How do you grip a small protein whose strands and loops mix greasy side chains with charged and polar ones? A binder has to cover the first kind without stranding the second away from water. That is the problem posed by our target, an NfeD-like C-terminal partner-binding domain.

The target: MHSDLSPSGRTGVLLVGTRGQRGPGEVLIRIRGGLETFLAWSDTELPKGTTVLVVDTRGRRTVDVVAWDASEPTS

The starting nanobody: QVQLVESGGGLVQPGGSLRLSCAASGSISGINVMGWYRQAPGKQRELVAHIISGGYPDYADSVKGRFTISRDNAKNTVYLQMNSLKPEDTAVYYCNEKRFSRSGGGKLLIEDYNSWGQGTQVTVSS

The predicted pose of the binder on its target:
Amino acid sequence: MHSDLSPSGRTGVLLVGTRGQRGPGEVLIRIRGGLETFLAWSDTELPKGTTVLVVDTRGRRTVDVVAWDASEPTS
Amino acid sequence: QVQLVESGGGLVQPGGSLRLSCAASGSISGINVMGWYRQAPGKQRELVAHIISGGYPDYADSVKGRFTISRDNAKNTVYLQMNSLKPEDTAVYYCNEKRFSRSGGGKLLIEDYNSWGQGTQVTVSS
């Protein structure tokens, strides 16, 4: 196997919450046929257990994430 | 103001195929995520597939290998090719677009925009 796939566009779950600009958390992402952890930055504090989308990468196993909740309008 | 226009839904026999399209009005700059969600009667809306600008597409496990999302950046359009359709795929399919911009300094992503289409019905008769 020789594909090195970017984490950008993948979803994951925070194992460690983020602190906005004060510090990263950790996200678990399914990638390369397995599960890998990355350092995760977000613009707001996101608690452990939050599902997030990777929207960009910073290298050195560090990514930018946003809360990924398909906001449910009450039907 | 951005509008999302879905098309391509319909009635199809099990095993059949449909291709959904979603065209976004206006120009897209920066990072965006376009995708498809579906909602069957009495169920919660669920993610089907999404694709970030310049990124890798992602799929719900229930459709992986059967559905393919793609995008045409020149037309601001996302497509969902649905093959091997099953009765449980019956739902209203909604297009969604989220846009993000970076704050000053380039370190933070801010969600600027979240838009939903009106939905298109897909019915797979058993």

Every structure and every effect on binding here is a computational call, with nothing measured. Each step changes the incumbent, the best design so far, and is judged against it. Changes are always to the binder, and numbering runs sequentially along each chain rather than by an antibody scheme.

## Positions 55 and 108

With G to P at position 55 and L to W at position 108, does the nanobody hold on more tightly? Seemingly not; its predicted grip loosens. Proline stiffens CDR2 and tryptophan adds bulk to CDR3, but neither the start nor this variant docks convincingly, so there are no contacts to explain the result.

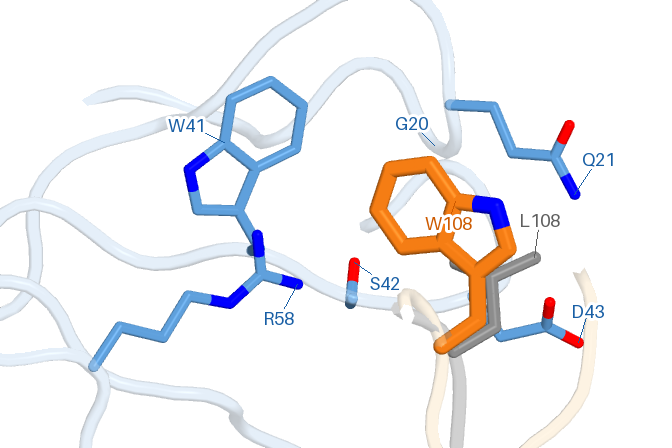
L to W at position 108 near target Q21, W41, S42 and D43, with the old side chain gray, the new one orange and target residues blue. Throughout, dashed lines are the polar contacts of just the one model drawn; some don't hold up in repeat predictions, and the text doesn't count them.

## Positions 56 and 102

Do Y to R at position 56 and R to E at position 102 make a stronger binder or a weaker one? A weaker one, by prediction. CDR2 gains a positive charge and CDR3 has one reversed. The binding mode stays uncertain, and so does the cause.

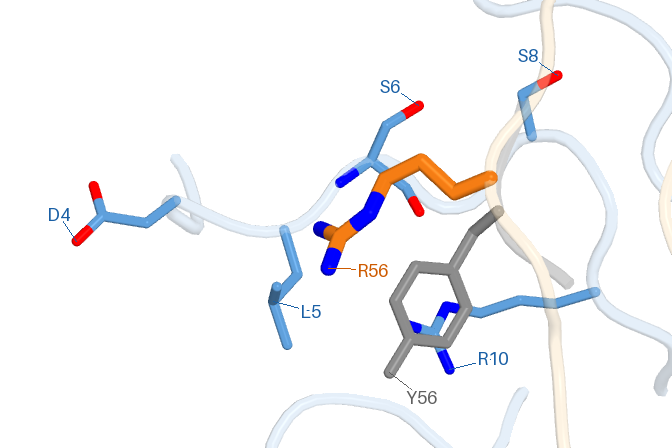
Y to R at position 56, with target S6, S8 and R10.

## Positions 31 and 52

Tighter or looser after I to G at position 31 and I to R at position 52? Looser, in the model. CDR1 and CDR2 each give up a hydrophobic side chain, though with no reliable docking we cannot point to a lost contact.

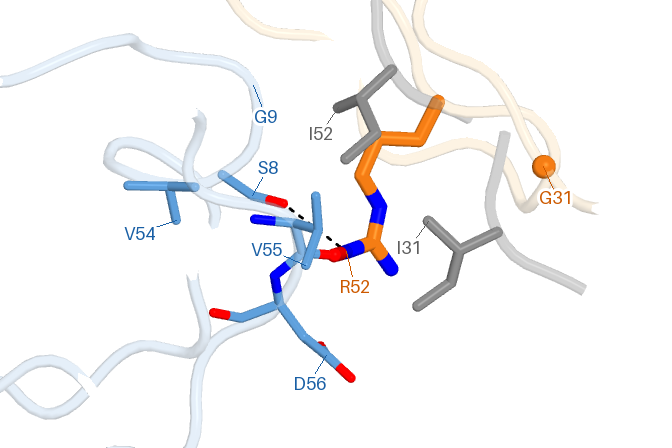
I to G at position 31 and I to R at position 52, with target S8, G9 and V55.

## Position 108

Would L to G at position 108 be preferred over the incumbent? Yes, it is predicted to bind better, and it takes over. A credible complex now appears, although G108 itself only grazes target S42 and D43. Removing the leucine may relieve crowding or let CDR3 bend into place.

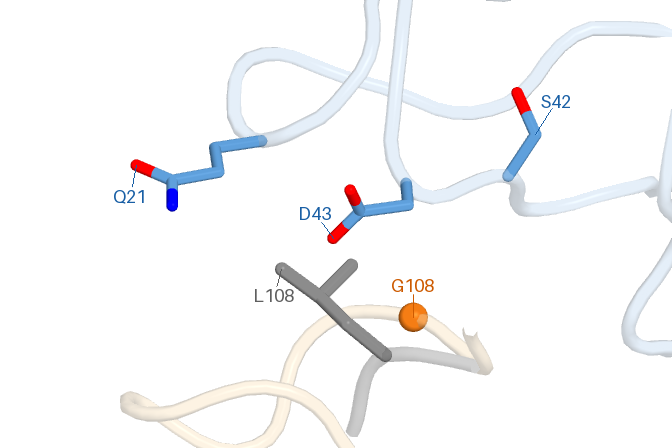
L to G at position 108, with target Q21, S42 and D43.

## Positions 56 and 98

Relative to the incumbent, is a variant with Y to R at position 56 and K to Y at position 98 tighter or looser? Looser, the calculation says, and the docking becomes uncertain. Binder Y56 had lain against target R10 and made a backbone hydrogen bond to S8. Binder K98, in CDR3, had rested on target W68 and formed a salt bridge with E72. The new arginine may repel R10, and tyrosine cannot keep the salt bridge. Either could be responsible.

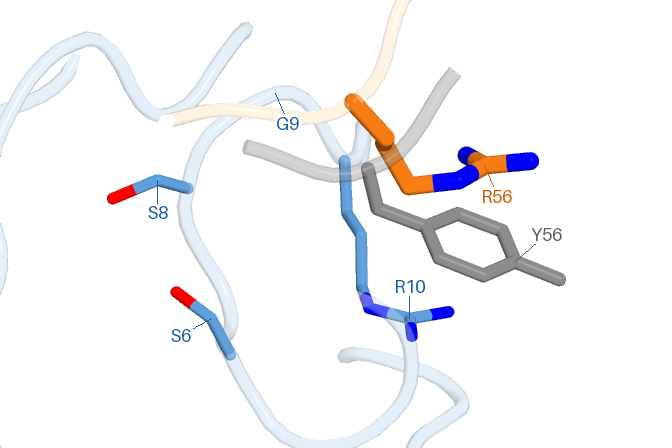
Y to R at position 56, with target S8, G9 and R10.

## Positions 103 and 107

What do S to K at position 103 and K to L at position 107 do for binding? Nothing appreciable is predicted, so the incumbent stays. In CDR3, K103 loses the serine's hydrogen bond to target D43. L107 keeps the lysine's contact with target Q21 and its backbone bond to R58, and adds packing against W41. The loss and gain may cancel.

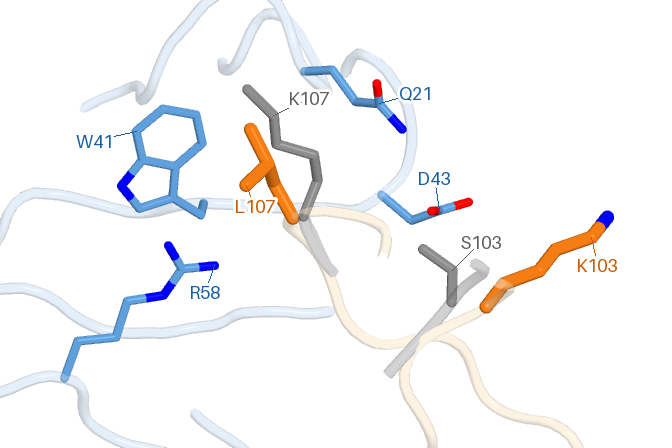
S to K at position 103 and K to L at position 107, with target Q21, W41, D43 and R58.

## Positions 33 and 110

Do V to A at position 33 and I to R at position 110 tighten the grip? Apparently not; the modelled grip weakens. Binder V33, in CDR1, had just brushed target L53, while I110, in CDR3, had leaned on D43. Arginine beside an aspartate sounds attractive, but this variant has no dependable placement, and the two changes cannot be separated.

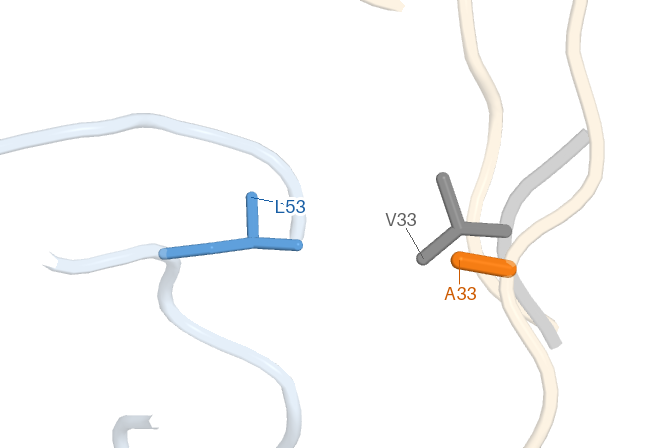
V to A at position 33, with target L53.

## Positions 55 and 98

Is the binder stronger or weaker with G to D at position 55 and K to Y at position 98? It is predicted to be weaker, and it loses its well-defined docking. Binder G55 had only skimmed target S8, where aspartate adds bulk and charge. Both variants carrying Y98 fare badly, which casts suspicion on losing the lysine's contacts with target W68 and E72, though neither tests it alone.

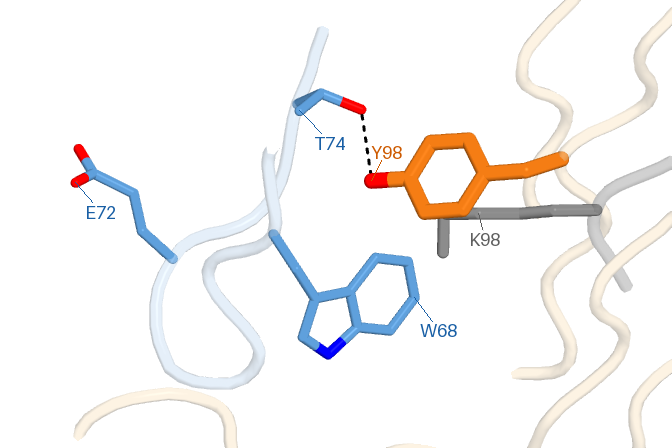
K to Y at position 98, with target W68, E72 and T74.

## Positions 102 and 110

Tighter or looser after R to Y at position 102 and I to S at position 110? Neither, really, as computed, and the incumbent stands. Binder R102 makes salt bridges with target D56 and D64 but sits close to the positive R58. Tyrosine hydrogen bonds to both aspartates and packs against D64, plausibly trading away attraction and repulsion together. Binder S110 touches target D43, as the isoleucine did.

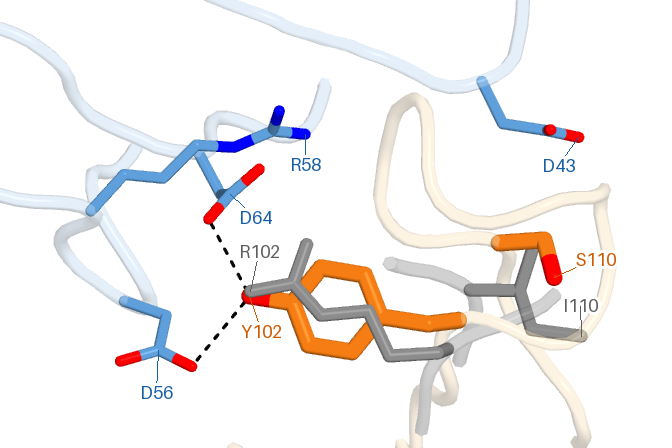
R to Y at position 102 and I to S at position 110, with target D43, D56, R58 and D64.

## Position 108 again

Would G to A at position 108 be preferred? No; the prediction favors neither, so glycine stays. Where glycine hardly reached the target, alanine nestles against W41 and S42 and makes a backbone hydrogen bond to Q21. Elsewhere, binder H50 and Y56 lose their bonds to target G9 and S8, perhaps offsetting the gain. Since alanine serves, small size probably matters more than glycine's flexibility.

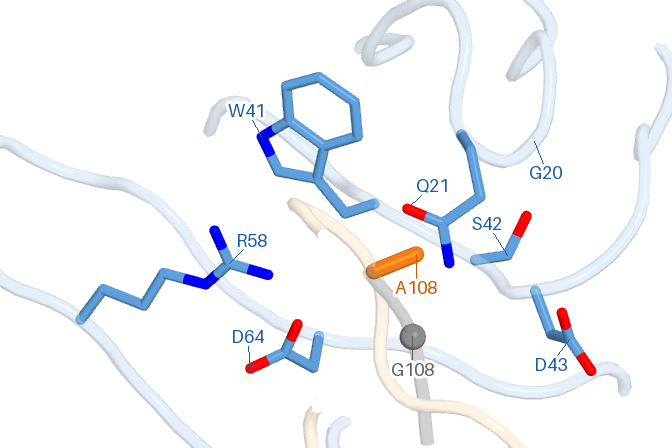
G to A at position 108, with target Q21, W41, S42 and D43.

## Positions 56 and 109

Against the incumbent, do Y to S at position 56 and L to F at position 109 give a tighter or looser binder? Tighter, by prediction, and both are kept. Binder S56 gives up the tyrosine's packing on target R10 but retains the backbone bond to S8. In CDR3, F109 covers target V55 and D64 as leucine did and also reaches D56, while binder F100 picks up target L53. Broader hydrophobic cover may help, but the credit belongs to the pair.

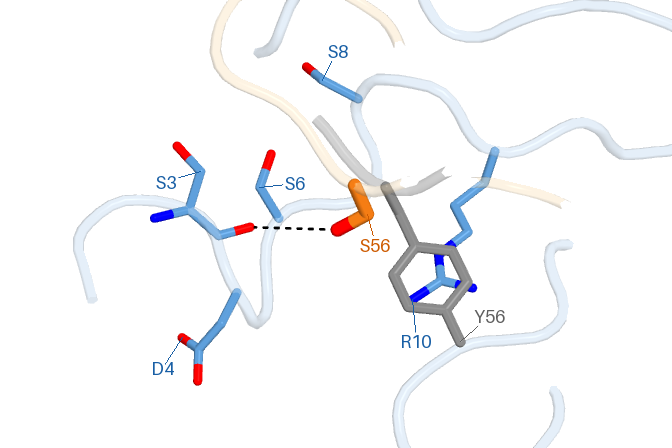
Y to S at position 56, with target S6, S8 and R10.

## Positions 52 and 56

How do I to T at position 52 and S to Y at position 56 affect binding? They are predicted to impair it. Threonine hydrogen bonds to the backbone of target G9 but loses isoleucine's packing on S8, G9 and V55. The restored tyrosine packs and hydrogen bonds with target R10, without the backbone bond to S8. Binder framework residue L47 also lets go of target A70. The new polar contacts seem not to repay these losses.

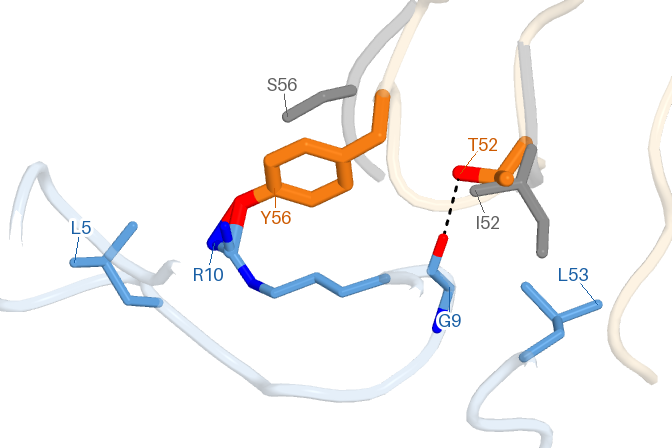
I to T at position 52 and S to Y at position 56, with the old binder laid onto the new pose and target G9, R10 and L53 drawn.

## Positions 101 and 112

Does the binder hold on more tightly with S to I at position 101 and D to V at position 112? Seemingly yes, in the model, and this becomes the incumbent. Neither CDR3 position touches the target consistently, before or after. New contacts appear elsewhere: binder I31 with target V55, S103 with target Q21, and G106 with target R58. The changes may reshape the loop, but direct contacts do not explain the gain.

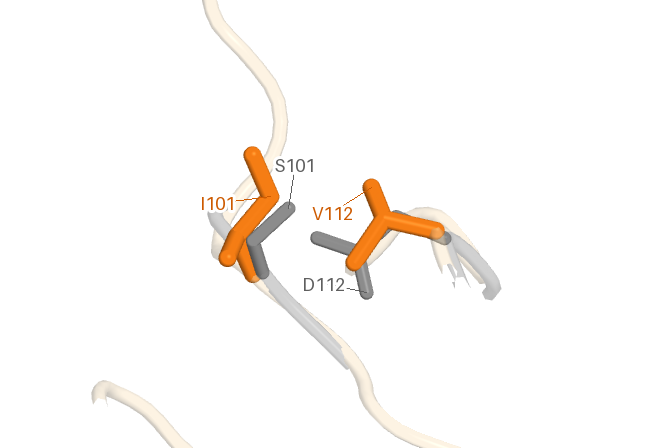
S to I at position 101 and D to V at position 112, with no target residue close enough to draw.

## Positions 98 and 100

Stronger or weaker with K to R at position 98 and F to Y at position 100? Neither; predicted binding is equivalent, and the incumbent remains. Arginine rests on target W68 as lysine did and adds a bond to the D69 backbone. Tyrosine covers the same target L53, V55 and V66 as phenylalanine. Both preserve the original chemistry, though binder L47 loses its hold on target A70.

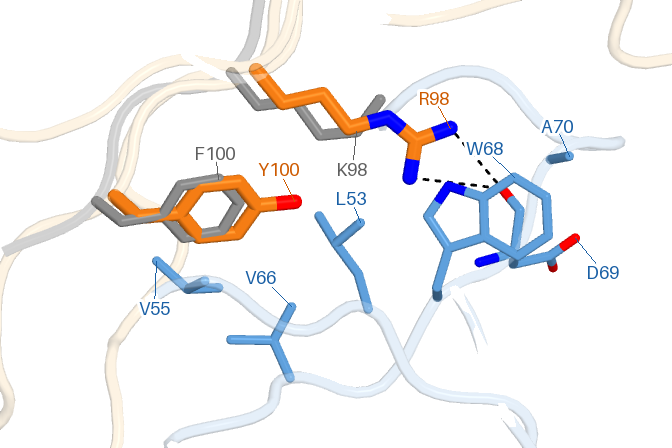
K to R at position 98 and F to Y at position 100, with target L53, V55, V66, W68 and D69.

## Positions 50 and 52

Tighter or looser after H to W at position 50 and I to V at position 52? The model sees little difference, so neither is kept. In CDR2, tryptophan preserves histidine's bond to the target G9 backbone and its contact with W68, and adds T11. Valine stays on target G9 and V55, exchanging S8 for L53, which binder F100 releases. This looks like a reshuffling of similar packing.

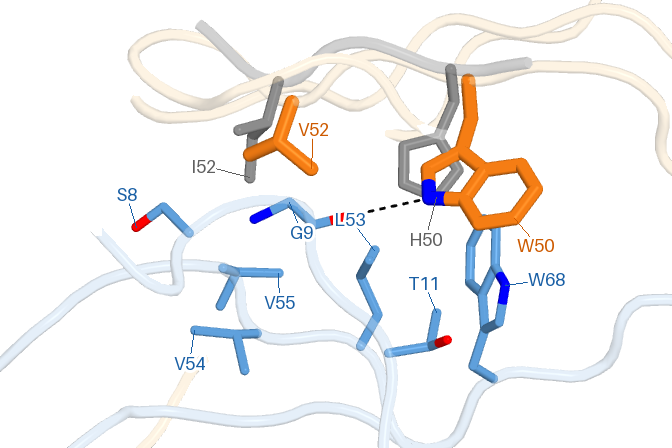
H to W at position 50 and I to V at position 52, with target G9, T11, L53, V55 and W68.

## Positions 52 and 107

Would I to L at position 52 and K to N at position 107 be preferred over the incumbent? Yes, better binding is predicted, and both are adopted. Leucine covers the same target S8, G9 and V55. Asparagine keeps the lysine's contacts with target Q21 and W41, removes a positive charge beside R58, and adds hydrogen bonds to Q21 and R58. That is a plausible source of the gain, although leucine may contribute.

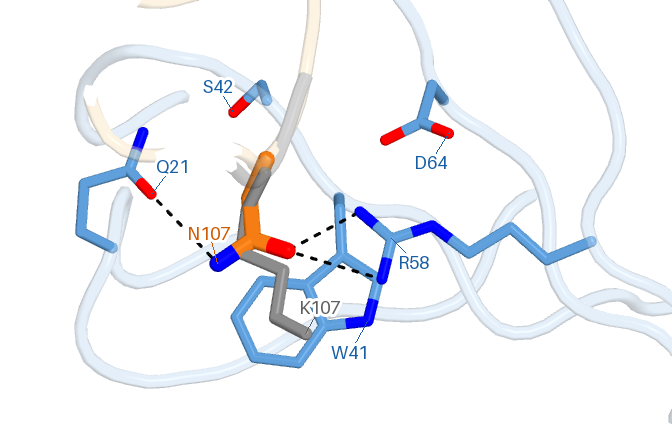
K to N at position 107, with target Q21, W41 and R58.

## What this target wants

That design is the best overall, with a confidently modelled interface and far better predicted binding than the start. It carries L52, S56, I101, N107, G108, F109 and V112.

Its sequence: QVQLVESGGGLVQPGGSLRLSCAASGSISGINVMGWYRQAPGKQRELVAHILSGGSPDYADSVKGRFTISRDNAKNTVYLQMNSLKPEDTAVYYCNEKRFIRSGGGNGFIEVYNSWGQGTQVTVSS

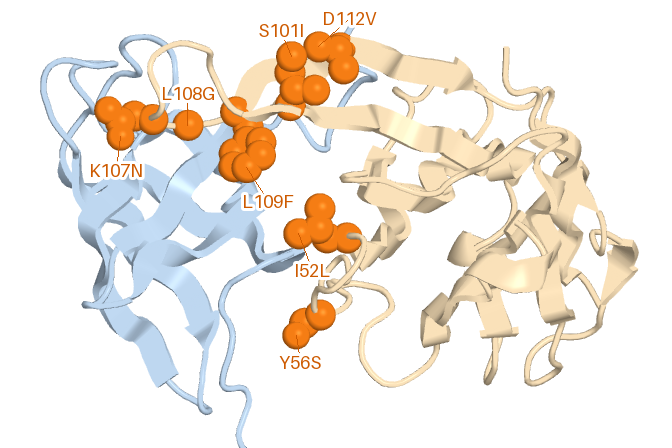
The final complex, with the target pale blue, the binder pale orange and side chains that differ from the start as orange spheres.

The predictions favor a small residue, glycine or alanine, at binder position 108, the only place where a lone change improves the design. They also favor hydrophobic cover for target L53, V55 and V66, supplied by an aliphatic residue at binder position 52 and aromatic rings at 100 and 109. Target W68 is met by binder L47, H50 and a long basic side chain at 98.

Around that core, the models favor matched polar partners. Binder H50, S56 and D58 hydrogen bond to the target backbone at G9, S8 and T11, respectively, and L47 does so at A70. Arginine or tyrosine at binder position 102 suits target D56 and D64, binder S103 and I110 meet target D43, and a neutral amide at 107 suits target Q21 and R58.

The predictions argue against bulk at binder position 108 and, more tentatively because the changes come in pairs, against polar or charged residues at 52, arginine at 56 and tyrosine at 98.